The target was a flavodoxin domain-containing protein from Coriobacteriales.

Target sequence: MKAAVVYCSQTGSTKTYADWMAEELSCTPEPLDRIEAVATDAELVVFASWFHAASIKGAKRFQAYMAKHPEKRYAVIAVGATPMPCDLWPASEHEEAFRRSFPADSYPDLPWVYCRGGFHFERLGVMDKIAMRIYFKMLEDEIARGNEREKISLAGMHEGFDGCNRSYLEPLLEQLGCGDNRRLS

Starting minibinder sequence: GKALEVFYKLRDNGNLAFVYFFKGDKELMEKFEKWAKEVDPEGDITLEELEEKLIEFFKTLRKEMPEVNPKDALIFLQAFLDAYEKYMEENQ

Computed backbone of the complex, before any changes:
Amino acid sequence: MKAAVVYCSQTGSTKTYADWMAEELSCTPEPLDRIEAVATDAELVVFASWFHAASIKGAKRFQAYMAKHPEKRYAVIAVGATPMPCDLWPASEHEEAFRRSFPADSYPDLPWVYCRGGFHFERLGVMDKIAMRIYFKMLEDEIARGNEREKISLAGMHEGFDGCNRSYLEPLLEQLGCGDNRRLS
Amino acid sequence: GKALEVFYKLRDNGNLAFVYFFKGDKELMEKFEKWAKEVDPEGDITLEELEEKLIEFFKTLRKEMPEVNPKDALIFLQAFLDAYEKYMEENQ
Repeated sequence: MKAAVVYCSQTGSTKTYADWMAEELSCTPEPLDRIEAVATDAELVVFASWFHAASIKGAKRFQAYMAKHPEKRYAVIAVGATPMPCDLWPASEHEEAFRRSFPADSYPDLPWVYCRGGFHFERLGVMDKIAMRIYFKMLEDEIARGNEREKISLAGMHEGFDGCNRSYLEPLLEQLGCGDNRRLS
Repeated sequence: GKALEVFYKLRDNGNLAFVYFFKGDKELMEKFEKWAKEVDPEGDITLEELEEKLIEFFKTLRKEMPEVNPKDALIFLQAFLDAYEKYMEENQ
């Protein structure tokens, strides 16, 4: 099956996941704006991008391509800074965020996966730094309330982190029929 | 000023971050609109001053409307500040 991987990335984490997915699919990842050229002969097109301001960057462009080529298979890697699903961070929150860009009534069967990336305050643009400082100040009182989730979030964002992990792609690979069991030892 | 014009632009365009933060809450919209109307009376606010005023607004909002989700506020701030920057570039 011929596949293409297209991506939007600013901080590098999304590119990392695009590179890993492209290795699994035996292709070369390309920027989203090259989708018309690189996906022409592809039967599967995987889009890797990141959450910004309620939206996944490039989602409208990718959706336009999907609408023009309904015969192809599609998948999305949605990269964000929040932790992978756990007791404090239920998977439903990641899905809610994803569905703001890919509403369930329009994309009910679209395979996707949430992948934690990194956060580095110093790499943010000026306006994003301002937004984050306001957010940090908002959360100061949440720590006083003993809110464990906000304490973890603030500590991670102040220190910075690289949270990328290739294994986070495995659920998507399984959904696409690309998973395997060669790693039994 | 700029803040008010950006607020109306996001509202009128149906911006997703705006919609998910305000959720049609009339009280919340009126609070932010009033703040936006008053934040820059001389039209010369710096980004540093804007940040300080936004911090004041959102810390007060946390006390007065604790039900407002702070993550939704961050998402709105990202959209608002992106639009504010674009407005400055186009109107400077």

All structures and binding outcomes here are computed predictions, not measurements.

The first design combined Arg62→Val + Met88→Phe in the binder. Arg62, on helix 4, lay against the target's Met138 and formed a salt bridge with its Glu142, close to its like-charged Arg145. Met88, on helix 5, only grazed target Met127. The model suggested that the pair left affinity about where it was, so the starting design remained the current lead. Val62 kept only the Met138 contact, and Phe88 found no lasting partner. The salt bridge therefore looked dispensable here, unless one substitution masked the effect of the other.

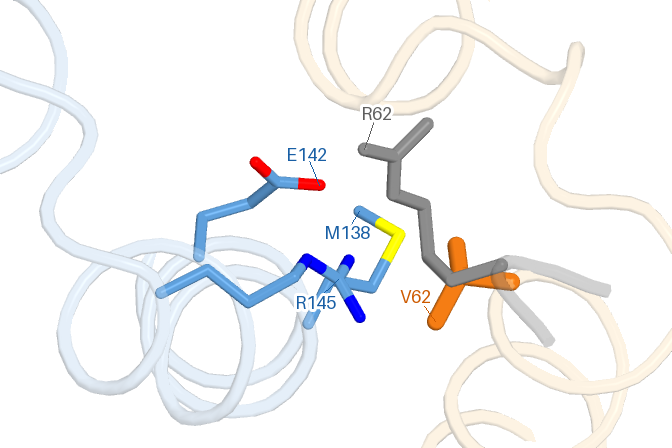
Arg62→Val beside target Met138, Glu142 and Arg145, with the old side chain in gray, the new one in orange and the target's residues in blue. Only one of the repeated predictions is pictured each time, with dashes for its possible hydrogen bonds; only those that persist from model to model count as bonds in the text.

Ala17→Gly removed a methyl group on binder helix 2 that had brushed the target's loop residues Ala53 and Ala54. Given this substitution, the binder was predicted to bind better, and it became the current lead. Gly17 touched the loop just as lightly. Elsewhere, binder Pro70 gained a contact with target Met138, and binder Lys59 lost its salt bridge to target Glu140. The smaller residue may have given the binder room to settle against the loop.

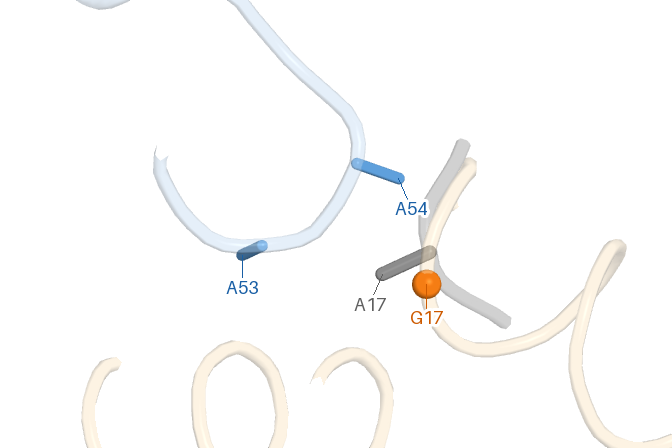
Ala17→Gly next to target Ala53 and Ala54.

Leu54→Phe enlarged a residue on binder helix 4 that rested on target Ile134. The computed verdict was essentially unchanged binding, and the substitution was not kept. Phe54 leaned on the same isoleucine, while binder Leu47 picked up target Ile130. Either hydrophobic side chain seemed able to cover this spot.

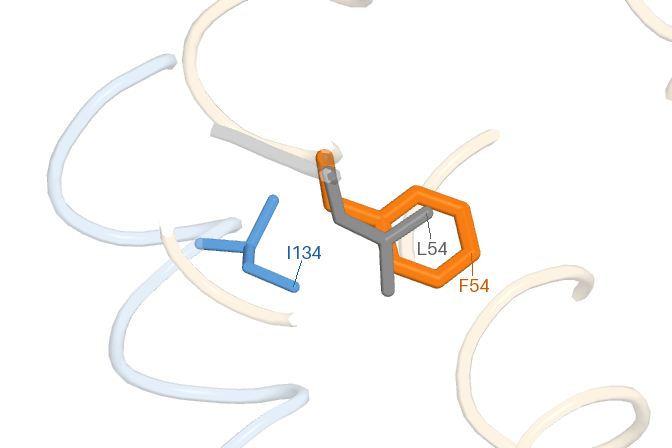
Leu54→Phe with target Ile134.

Glu51→Ile replaced an acid on binder helix 4 that touched target Ile130 and made a salt bridge with target Arg133. When isoleucine went in, predicted affinity fell far below that of the current lead. Ile51 contacted target Ile130 and Ile134 but no longer Arg133, and contacts shifted around binder Lys59, Arg62 and Pro70. Glutamate probably suited this site because its carbon stem could pack while its tip paired with the arginine, whereas isoleucine could only pack.

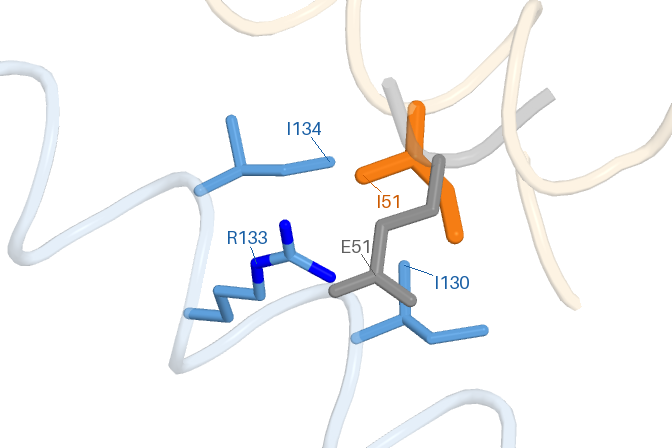
Glu51→Ile among target Ile130, Arg133 and Ile134.

Arg62→Tyr changed the binder arginine that, in the current lead, paired with target Glu142 near target Arg145. In this model, the substitution appeared to leave the binder worse at binding. Tyr62 packed against both residues and hydrogen-bonded to them, while binder Pro70 lost target Met138. Since the valine design had given up the salt bridge without evident cost, the bulk of the ring may have mattered more than the missing charge.

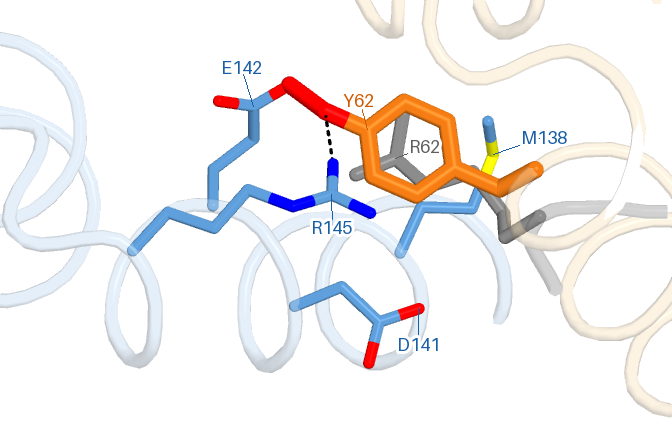
Arg62→Tyr with target Met138, Asp141, Glu142 and Arg145.

The next design carried Leu16→Lys + Leu77→Lys. Binder Leu16 skimmed target Ala54, Ser55 and Arg100, while binder Leu77, on helix 5, sat on target Ile134. In silico, affinity declined steeply relative to the current lead. The model could not place this binder reliably, so no new contacts could be read. Pressing a charge against Ile134 was a plausible cause, because lysine would have to shed water for a nonpolar partner, but the pair did not separate the two effects.

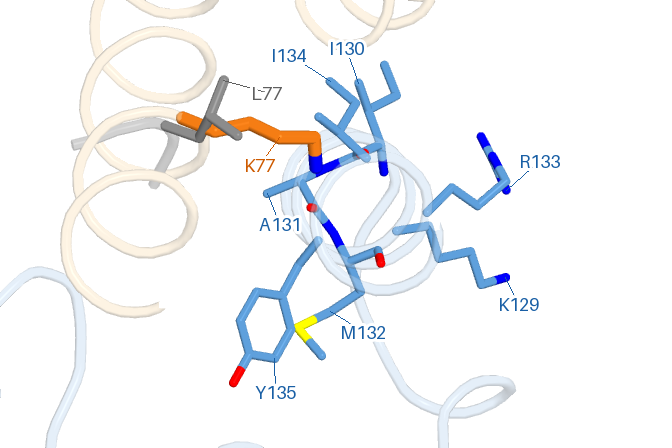
Leu77→Lys laid onto the earlier design's pose, beside target residues Lys129 through Tyr135.

Met65→Arg + Pro70→Lys altered a binder loop residue with no stable target contact and a helix 5 proline that nestled against target Tyr135, Met138 and Glu142. The model put the resulting affinity below the current lead's. Arg65 stayed unengaged, while Lys70 touched target Leu139 and formed salt bridges with target Glu142 and Glu150. Further bridges appeared elsewhere, but binder Gln78 lost its packing on target His52. Salt bridges exposed to water often contribute little, and these may not have repaid the loss of the proline's rigid fit.

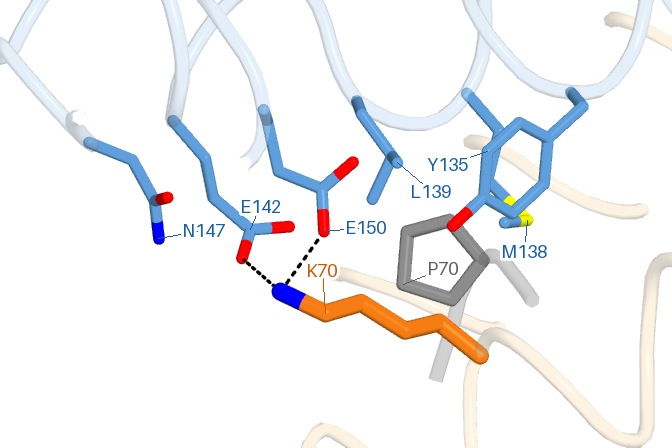
Pro70→Lys with target residues including Tyr135, Met138, Leu139, Glu142 and Glu150.

Leu16→Gly removed the binder side chain that lightly met target Ala54, Ser55 and Arg100. With glycine there, the binder was expected to bind less well than the current lead. Gly16 had no persistent contact with the target. Even a glancing leucine may have been useful, or the flexible glycine may have loosened helix 2 at this position.

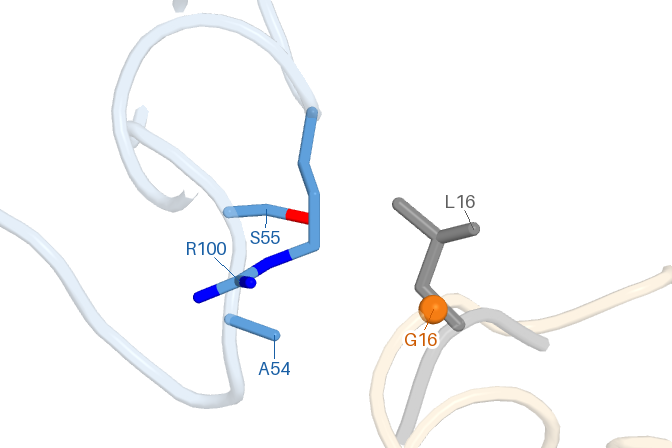
Leu16→Gly near target Ala54, Ser55 and Arg100.

Phe18→Tyr + Ile55→Lys came next. Binder Phe18 had no regular partner on the target, and binder Ile55, on helix 4, lay against target Lys137. The prediction was improved binding, and this design, which retained Gly17, became the current lead. Tyr18 also stayed off the target, while Lys55 packed along target Arg133 and Ile134. Lysine's long carbon chain may have fitted that surface well, although an effect of Tyr18 on the binder's own fold could not be excluded.

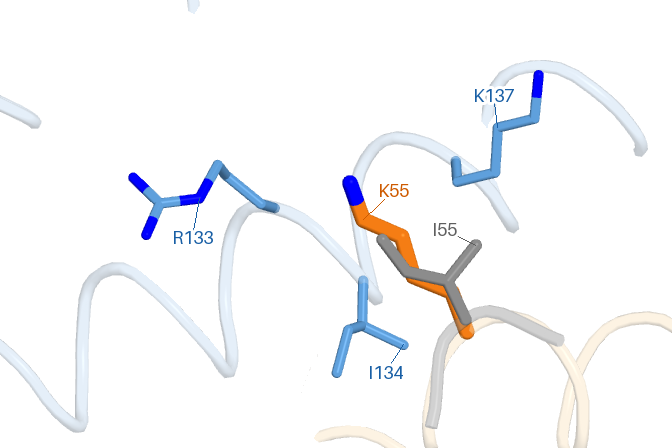
Ile55→Lys with target Arg133, Ile134 and Lys137.

Arg62→Glu + Gln78→Ile changed two polar binder residues. Arg62 paired with target Glu142, while Gln78, on helix 5, lay against target His52 and Ala53 and hydrogen-bonded to the Ala53 backbone. Once both were in place, modelled affinity dropped sharply from that of the current lead, and no trustworthy pose emerged. Glu62 could have been repelled by Glu142, and the side chain of Ile78 could not make the hydrogen bond. Either might have been responsible.

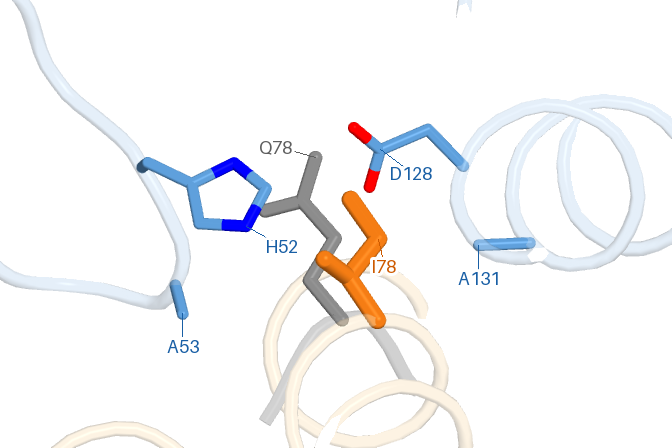
Gln78→Ile laid onto the earlier design's pose, with target His52, Ala53, Asp128 and Ala131.

Arg62→Met + Gln78→Met exchanged the same two binder residues, the partners of target Glu142 and of the target's His52 and Ala53. In this model, the pair appeared to make the binder much poorer at binding than the current lead. Met62 rested on target Met138 with no salt bridge. Met78 still touched His52 and Ala53 but lacked the backbone hydrogen bond, and binder Asp82 lost its own hydrogen bond to His52. This hinted that the target loop needed polar partners as well as packing, though position 78 was never changed alone.

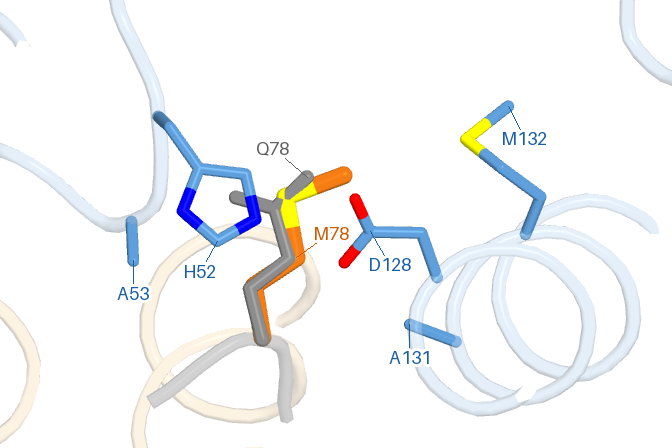
Gln78→Met with target His52, Ala53, Asp128, Ala131 and Met132.

Arg62→Lys kept the positive charge of the binder residue that both packed against and paired with target Glu142. The variant's computed affinity fell far short of the current lead's. Lys62 preserved the salt bridge, still near target Arg145, but lost the packing, and binder Lys55 came away from target Arg133. Charge alone was apparently not enough. These small contact changes did not explain so large a loss, especially as the valine design had been tolerated.

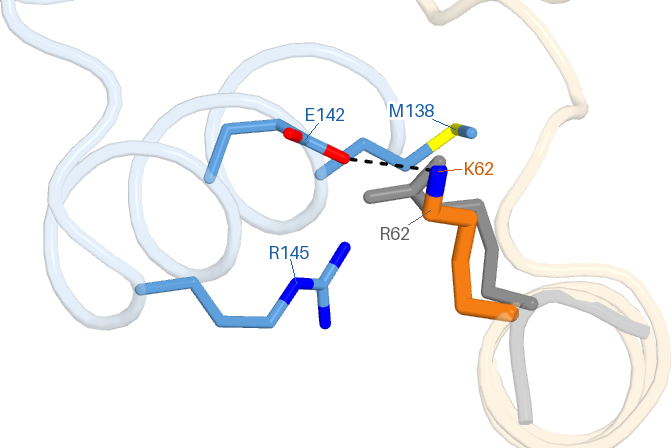
Arg62→Lys beside target Met138, Glu142 and Arg145.

Ile75→Asp put an acid on binder helix 5, where isoleucine had covered target Ala53 and Ala54. The model suggested higher affinity than before, and the design became the current lead. Asp75 kept both alanine contacts and added a salt bridge to target Arg100. That pairing probably outweighed the losses on helix 4, where binder Glu51 and Lys55 stopped packing against target Arg133 and binder Phe58 left target Met138. Unlike Lys70 earlier, this residue gained a charged partner while keeping its predecessor's contacts.

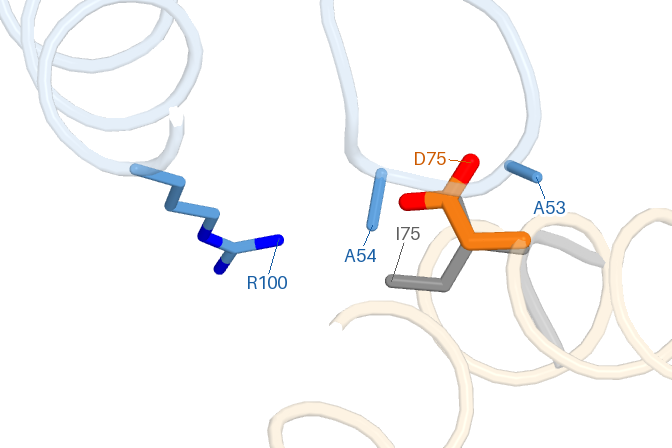
Ile75→Asp with target Ala53, Ala54 and Arg100.

Phe58→Ser + Leu74→His made two binder positions polar. Phe58 had pressed on target Ile134, and Leu74 on target Ala131, Met132 and Tyr135. Given both, the binder was predicted to bind far worse than the current lead, and its position on the target became uncertain. Polar groups were probably poor cover for this hydrophobic stretch of target helix, although each substitution's share was unknown.

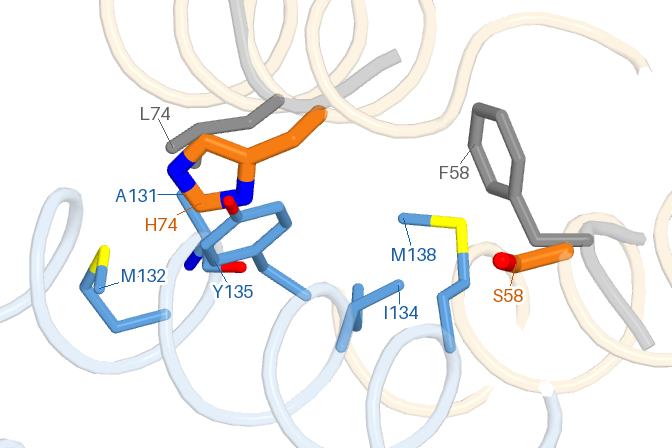
Phe58→Ser + Leu74→His laid onto the earlier design's pose, with target Ala131, Met132, Ile134, Tyr135 and Met138.

Arg62→Pro replaced the binder arginine, which now touched target Met138 as well as bridging to target Glu142. The model's call was greatly weakened binding relative to the current lead. Pro62 held no steady contact, the binder shifted on the target, and binder Lys55 lost target Ile134. Proline lacks the backbone hydrogen that helical bonding uses, so it may have distorted helix 4.

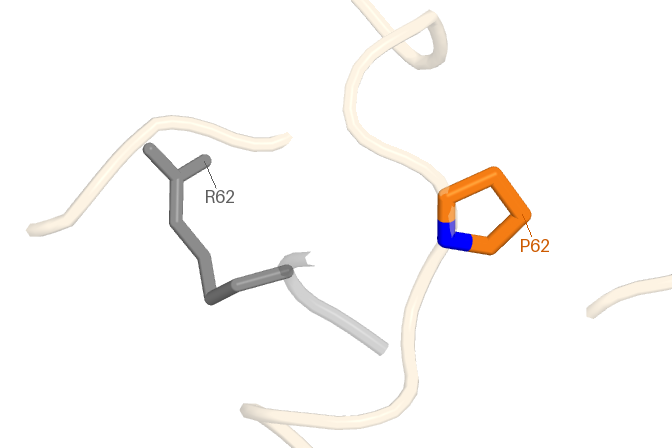
Arg62→Pro with the old binder laid onto the new pose and no target residue near enough to be drawn.

Gly17→Tyr placed an aromatic ring where the binder's glycine just reached target Ala53 and Ala54. When tyrosine was put in, predicted affinity fell far below the current lead's, and the model found no convincing pose. The ring likely had no room beside the loop, which agreed with glycine's earlier advantage over alanine.

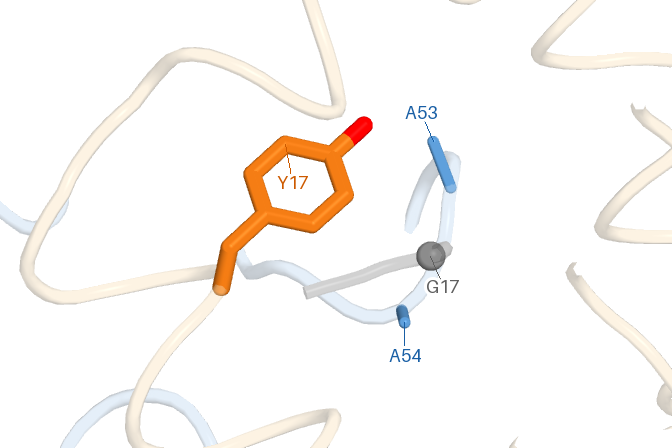
Gly17→Tyr laid onto the earlier design's pose, next to target Ala53 and Ala54.

The best design overall carried Ala17→Gly + Phe18→Tyr + Ile55→Lys + Ile75→Asp. Its predicted binding was far better than the starting design's, and its interface was modelled with confidence.

Final sequence: GKALEVFYKLRDNGNLGYVYFFKGDKELMEKFEKWAKEVDPEGDITLEELEEKLKEFFKTLRKEMPEVNPKDALDFLQAFLDAYEKYMEENQ

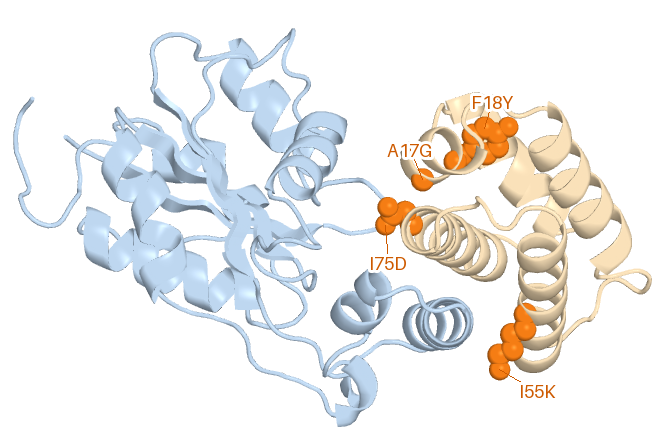
The whole final complex, with the target in pale blue, the binder in pale orange and the side chains that differ from the start as orange spheres.

The predictions favored a binder whose helices 4 and 5 laid hydrophobic side chains over the target's Met127, Ile130, Ala131, Ile134, Tyr135 and Met138. Binder Leu54, Phe58, Pro70, Leu74, Leu77 and Leu81 supplied much of that cover, and phenylalanine served about as well at 54. Around this patch, the favored binder residues were polar ones with specific target partners: Glu51 for Arg133, Asp75 for Arg100, and probably Gln78 for the Ala53 backbone. On binder helix 2, leucine was preferred at 16 and glycine at 17, while Tyr18 and Lys55 were supported only as a pair. Arginine was the safest choice at binder position 62, matched only by valine in a double substitution.

The predictions disfavored bulk at binder position 17, glycine at 16, isoleucine at 51, and tyrosine, lysine or proline at 62. On the evidence of paired substitutions, they also argued against replacing Gln78 with a nonpolar residue, and against putting charged or polar side chains at binder positions 58, 70, 74 and 77, which faced the target's hydrophobic patch.